The nanobody covered a largely acidic surface of its target, an antitoxin, where strand and helix residues lie together with a few from nearby loops. All the structures and binding effects described here were computed, and none was measured.

The antitoxin sequence was: METYDIYFKEGTDFANKGFSLKDKAKAIRMAEDMLAERKGYVKDFVGGTISVMCKETKEEVWSKLIEEV

The starting nanobody, numbered sequentially along the chain rather than by an antibody scheme, was: QVQLVESGGGLVQAGGSLRLSCAASRRDDSITRFAWFRQAPGKEREFVAKIRWYAGITTYGDSVKGRFTISRDNAEYLVYLQMDSLKPEDTAVYYCAAATYSRRSLGPEAFRYWGQGTQVTVSS

Co-folded model of the target and the binder:
């Protein structure tokens, strides 16, 4: 069974909001909502990326640049 | 404008410990990084440690890794630098600095706000 986590990366810095969600579409929606709210970890990683990764396959299934607003 | 004030500096013997604090005049939600820098006489300002405010991720200069620890207290809006196993070469003025966005740079040019500094002197 595949599970999905939300990751933040900027340069060599990396943080994981390890929700281990089973639903890929739900994980992507959650990451999109976090990006839209621009709170917490998103603020720390402006200029980097937020992504959704499959834990088992190591595949990045969704990614967005966290742009400065 | 945010003002940063360092405290906790002083004279300590080699091998000793000291804890620095940095207080901000007010909470500013756009601040995403706090850092400590130091400057010894005749030397360039040197990066010591950085913390990402929200995620808590820390980064250290090579000369202090394993001896110094940066941390924060969200409730009190404070940043600390715990300095253990102090050496005479740690003698410097220590500065607190803050940045408002997520730049990768560790140099002083990345930081908008600066404290006036606190002296740390480590005797042999």
């Amino acid at each position: 069974m595949e599970t999905y986590d939300i990751y933040f990366k900027e340069g060599t810095d990396f943080a994981n909001k390890g929700f281990s969600l089973k639903d890929k579409a739900k994980a992507i929606r959650m990451a999109e909502d976090m990006l839209a709210e621009r709170k917490g970890y998103v603020k720390d990683f402006v200029g980097g990326t937020i992504s959704v990764m499959c834990k088992e396959t190591k595949e990045e299934v969704w990614s967005k640049l966290i742009e400065e607003v | 404008q945010v003002q940063l004030v360092e405290s906790g500096g002083g004279l300590v013997q080699a091998g000793g410990s000291l804890r620095l604090s940095c207080a901000a005049s007010r909470r500013d939600d756009s601040i995403t990084r706090f850092a400590w820098f130091r400057q010894a006489p005749g030397k360039e300002r040197e990066f010591v440690a950085k913390i990402r405010w929200y995620a808590g991720i820390t980064t250290y200069g090579d000369s202090v890794k394993g001896r110094f620890t940066i941390s924060r207290d969200n409730a009190e809006y404070l940043v600390y630098l715990q300095m253990d196993s102090l050496k005479p070469e740690d003698t410097a003025v220590y500065y607190c600095a803050a940045a408002t966005y997520s730049r990768r740079s560790l140099g002083p040019e990345a930081f908008r706000y600066w404290g006036q500094g606190t002296q740390v002197t480590v005797s042999s």

The strand side of the patch included the target's E10, D13, F14 and A15. The helical side comprised Y41, K43, D44 and F45, flanked by loop residues G40 and V46. In the starting model, the nanobody's CDR1 met target K43 through D29 and T32, while R33 formed a salt bridge with target E10. CDR2 lay across the helix and reached the strand, and CDR3 contributed S102 and R104. Each candidate was built on the working design, the best up to that point, and compared with it.

The first candidate, Y54→R in CDR2, had lower predicted affinity. The tyrosine had rested against target G40, K43 and D44, with its backbone hydrogen-bonded to D44. The arginine variant could not be placed reliably, so its contacts were unknown, though a flexible, charged chain may have been a poor replacement for a flat ring. The tyrosine stayed.

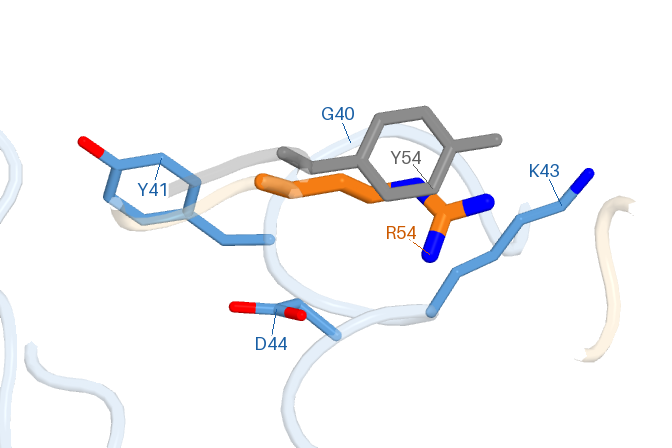
Y54→R beside target G40, Y41, K43 and D44, with the old side chain in gray, the new one in orange and target residues in blue. These views use one predicted model apiece and draw its polar contacts as dashes; the description keeps to bonds found in a majority of the models.

R52→L/Y101→I was predicted to improve binding and became the working design. In CDR2, R52 had formed salt bridges with target E10 and D13 and a hydrogen bond to the D44 backbone. Leucine gave these up but stayed snug against D13, D44 and F45. The nanobody's R33 and K50 now paired with D13, and its Y54 gained a hydrogen bond to target K43, while I57 left target F45 and S102 lost its bond to the V46 backbone. In CDR3, position 101 exchanged a glancing contact with target E68 for equally faint ones with K43 and V46. A nonpolar side chain plausibly suited F45 once neighbors took over the charge pairing, but the two substitutions were not separated.

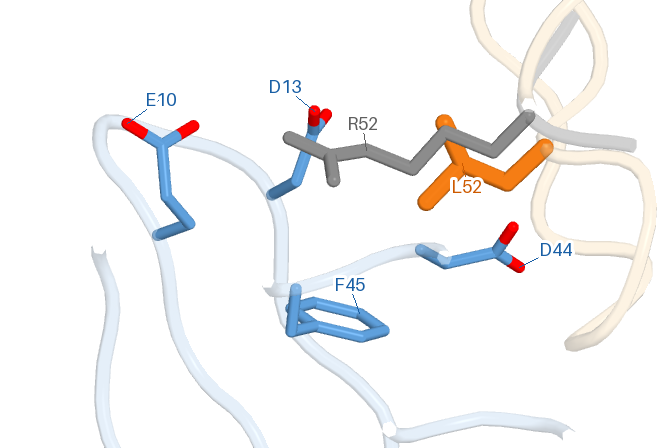
R52→L with target E10, D13, D44 and F45.

With L106→N in CDR3, predicted affinity was essentially unchanged. Neither side chain made lasting contact with the antitoxin, so the switch from nonpolar to polar had little to act on. Leucine was retained.

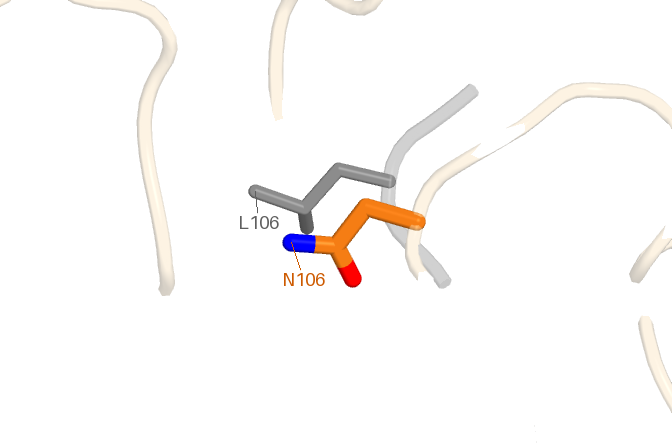
L106→N, with no target residue near enough to be drawn.

A55→M scored far below the working design and was dropped. This CDR2 alanine sat against target Y41 and hydrogen-bonded through its backbone to D44. The methionine variant gave no trustworthy model of the complex. Where a backbone approaches a helix so closely, there was probably little room for a long side chain.

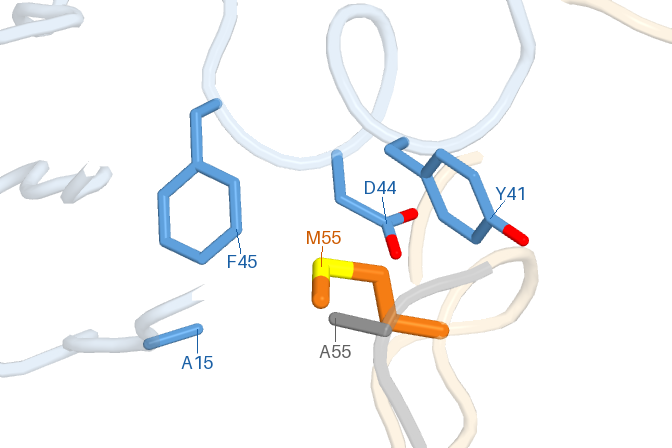
A55→M with target A15, Y41, D44 and F45.

R104→W in CDR3 was predicted to impair binding. The arginine had only grazed target E10, and tryptophan found no consistent partner. So faint a contact hardly explained the loss, although a positive charge near this acidic surface may have helped at longer range. R104 remained.

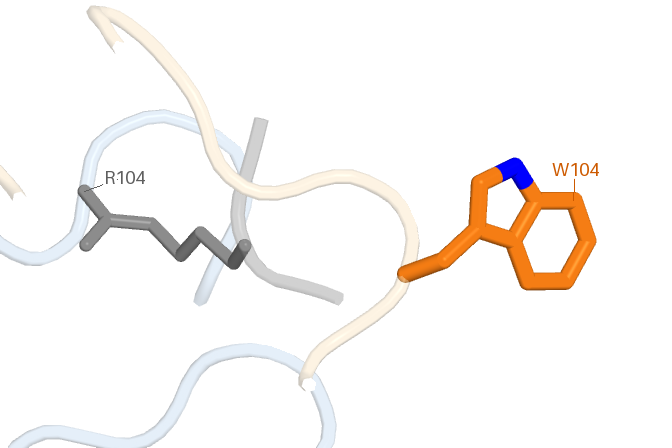
R104→W, with the old binder laid onto the new pose and no target residue close enough to be drawn.

Predicted affinity fell sharply with T32→Y/K50→L/A55→G, and none of the three was kept. T32 had been in light contact with target K43 and D44, K50 had paired with D13, and A55 had leaned on Y41. No dependable pose emerged. Leucine could not form the salt bridge, glycine lacked the methyl group facing Y41, and tyrosine added bulk near the helix, so any of them could have contributed.

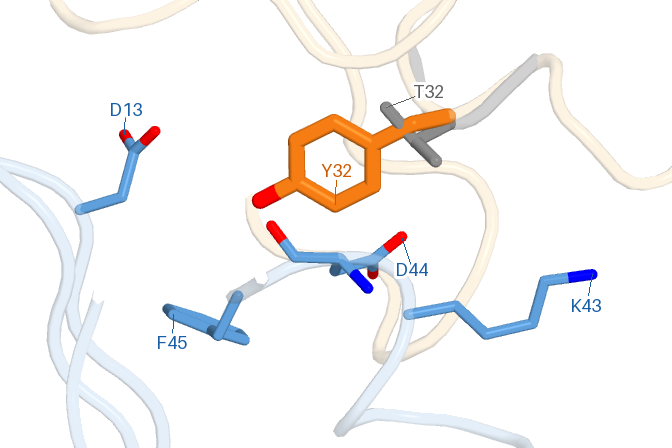
T32→Y near target D13, K43, D44 and F45, with the variant laid onto the earlier design's pose.

For Y54→D, predicted affinity was much lower, and the substitution was rejected. The tyrosine by now both covered target G40, K43 and D44 and hydrogen-bonded to K43, whereas the aspartate variant could not be docked with confidence. Since charges of both signs had fared poorly here, loss of the ring seemed the likeliest cause. Repulsion from target D44 may have added to it.

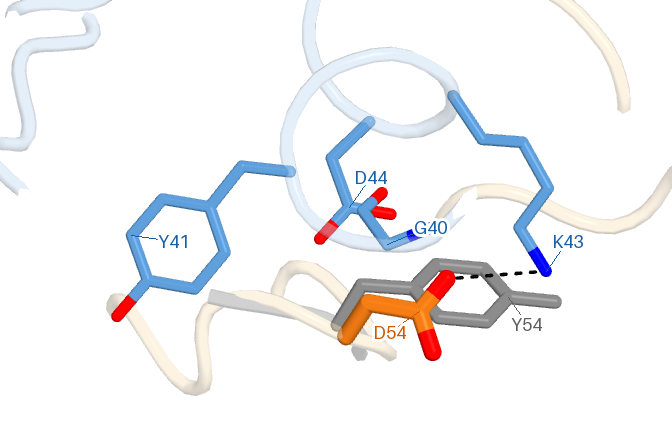
Y54→D with target G40, Y41, K43 and D44.

Y54→E/R104→V also scored far below the working design and was set aside. It removed the ring from the helix along with the arginine that skimmed target E10, and the resulting binding mode was uncertain. Both positions had already proved sensitive alone, so the loss could not be apportioned.

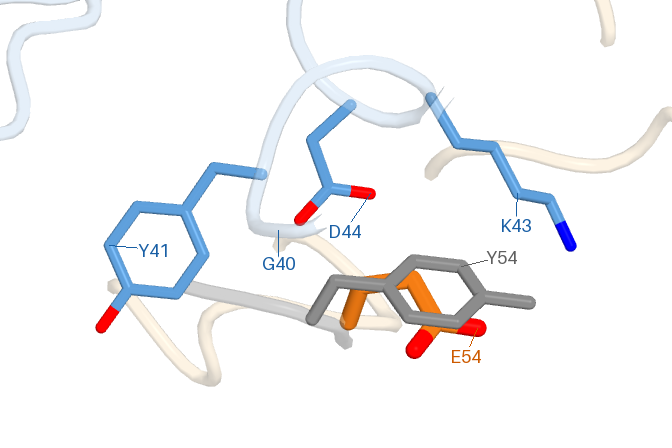
Y54→E, from the candidate that also carried R104→V, with target G40, Y41, K43 and D44.

Y54→E/I101→Y was likewise predicted to impair binding severely, again without a reliable pose, and was not adopted. I101 had made only marginal contact with target K43 and V46, and tyrosine was the starting residue there. Suspicion therefore fell on the glutamate at 54, common to this candidate and the previous one.

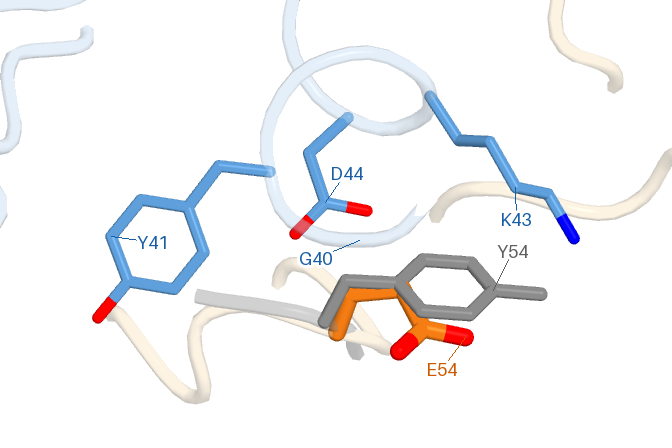
Y54→E, from the candidate that also carried I101→Y, with target G40, Y41, K43 and D44.

With I57→V in CDR2, the modelled interface improved, and valine entered the working design. Isoleucine had pressed on target A15, while valine, one carbon smaller, merely brushed D13, F14 and A15. The nanobody's R33 also lost its salt bridge to D13. The contacts did not account for the gain, though less bulk might have let the loop settle more easily against the strand.

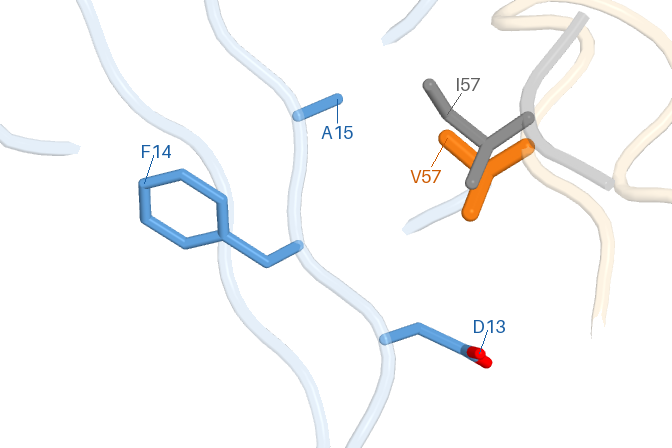
I57→V with target D13, F14 and A15.

S102→G in CDR3 left predicted affinity about level. In this comparison neither residue held a persistent contact. The nanobody's R104 came to lie against target E10 and bonded to the V46 backbone, while R33 lost its bond to the D44 backbone. These shifts may have offset one another, and serine stayed.

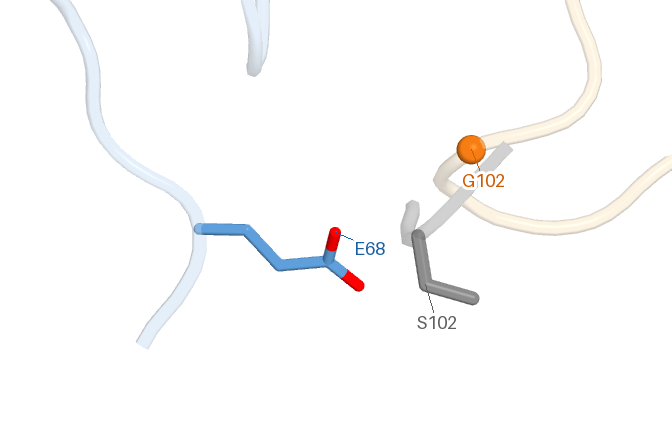
S102→G with target E68.

On K50→H in CDR2, the modelled interface deteriorated badly. Lysine had formed a salt bridge with target D13, and histidine, shorter and mostly neutral, made no stable contact. R33 also lost its bond to the target's D44 backbone, and new contacts from R104 to E10 and that backbone did not compensate. This single substitution suggested that position 50 needed a long, positively charged side chain, and lysine was kept.

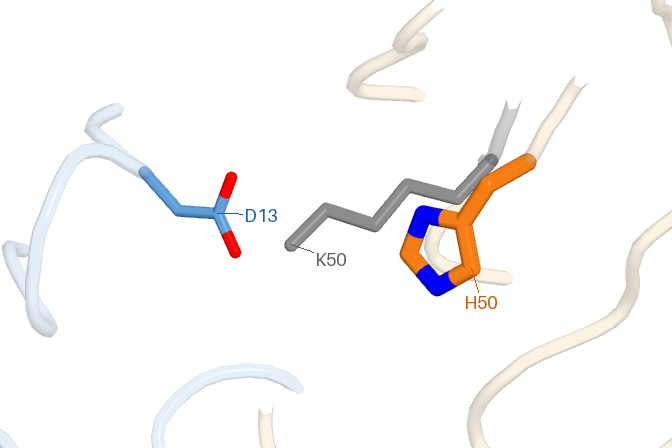
K50→H with target D13.

I101→F made no appreciable difference to predicted affinity and was not carried forward. Isoleucine had no regular partner in this model, and phenylalanine only skirted target K43 and V46. The larger hydrophobic group apparently found little to bury itself against.

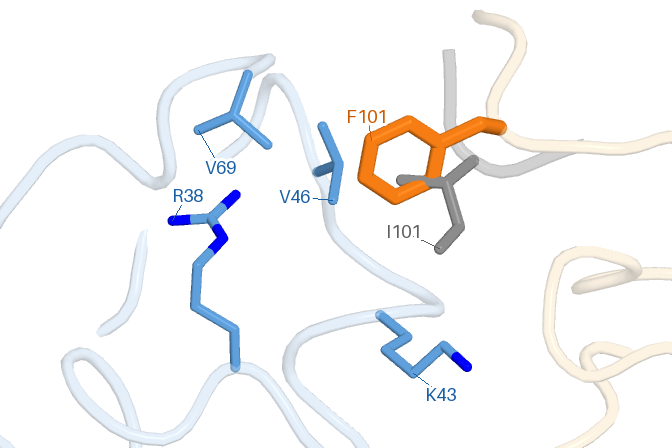
I101→F with target R38, K43, V46 and V69.

D29→Q/S30→V/T32→Y, all in CDR1, scored below the working design and was discarded. Each original residue had met target K43: D29 by a backbone hydrogen bond, S30 faintly and T32 through close packing. All three contacts disappeared, leaving Y32 just in reach of D44. The nanobody's Y54 also lost its hydrogen bond to K43, although W53 gained a backbone bond to target D44. The loss probably reflected this general release of K43, with no one substitution identifiable as the cause.

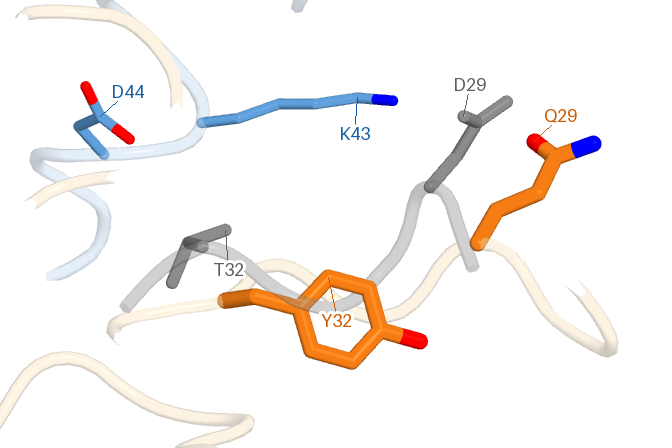
T32→Y and D29→Q with target K43 and D44.

Predicted affinity dropped steeply for K50→H/L52→R/Y54→N, so the working design stood. The restored R52 regained its salt bridges to target E10 and D13, but H50 again failed to engage D13. N54 hydrogen-bonded to target D44 and still met G40, yet lost the tyrosine's hold on K43. V57 and R104 gained contacts on the strand, while R33 lost its bond to the D44 backbone. The added polar contacts did not rescue the candidate, and K50→H alone had already caused a large predicted loss.

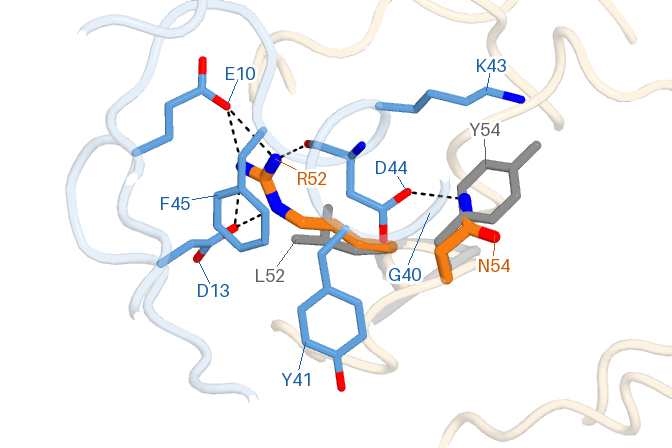
Y54→N and L52→R with target E10, D13, G40, Y41, K43, D44 and F45.

V57→I/R103→S had lower predicted affinity and was not kept. Isoleucine returned to its closer contact with target A15, while position 103 in CDR3 stayed clear of the antitoxin as either residue. The result agreed with the earlier preference for valine, though an effect of the serine could not be excluded.

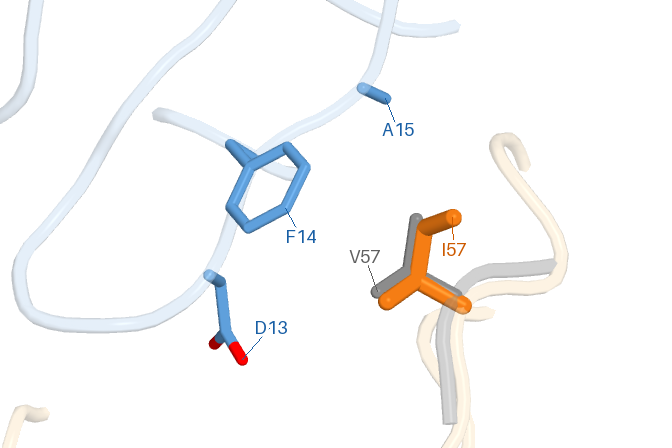
V57→I with target D13, F14 and A15.

Y54→R, now on the current working design, was predicted to impair binding severely. This time the arginine could be placed: it lay along target G40, K43 and D44, kept the backbone bond and even formed a salt bridge with D44. However, it put a positive charge beside K43, where tyrosine had made a hydrogen bond, and the nanobody's T32 lost its contact with that lysine. With opposite charges side by side on the helix, a neutral ring seemed the better match, and Y54 was retained.

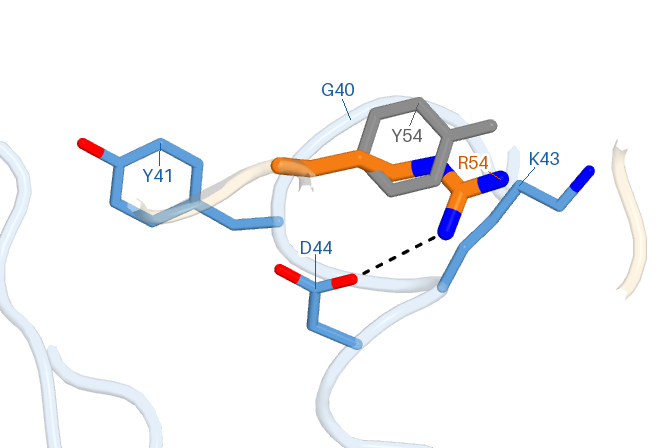
Y54→R in the later design, with target G40, Y41, K43 and D44.

With K50→R/I101→K/R103→S, predicted affinity rose, and all three substitutions were adopted. R50 preserved the salt bridge to target D13, and K101 formed a new one with E68, where isoleucine had lacked a partner. S103 remained out of contact, while R104 settled against target E10. The new ion pair was an appealing explanation, but no candidate isolated it.

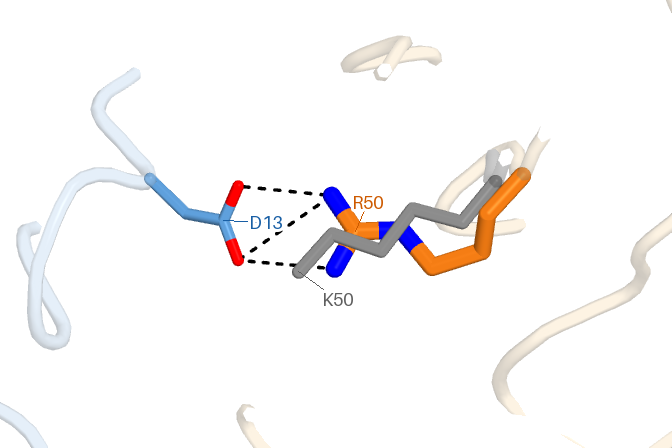
K50→R with target D13.

That candidate was the best of the run, with the sequence: QVQLVESGGGLVQAGGSLRLSCAASRRDDSITRFAWFRQAPGKEREFVARILWYAGVTTYGDSVKGRFTISRDNAEYLVYLQMDSLKPEDTAVYYCAAATKSSRSLGPEAFRYWGQGTQVTVSS

It differed from the start by K50→R/R52→L/I57→V/Y101→K/R103→S and had much higher predicted affinity, although the modelled interface was only moderately certain.

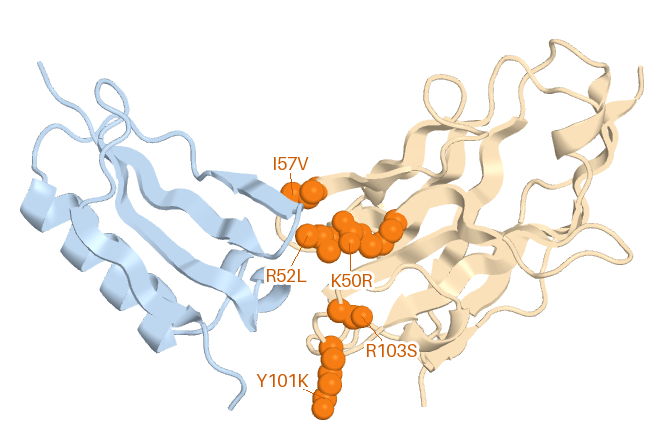
The whole final complex, with the target in pale blue, the binder in pale orange and the side chains that differ from the start as orange spheres.

The predictions favored a binder that met the target's acidic residues with long, positive side chains: R33 at E10, lysine or arginine at 50 for D13, and, less certainly, K101 at E68 and R104 near E10. On the helix they favored the neutral ring of Y54 over G40, K43 and D44, and the small A55 against Y41, both with backbone bonds to D44. The preferred design also kept D29 and T32 on target K43, with leucine at 52 against F45 and valine at 57 beside the strand. The changes to avoid were a charge of either sign at 54, bulk at 55, loss of the positive charge at 50, a hydrophobic replacement at 104, and CDR1 substitutions that let go of K43.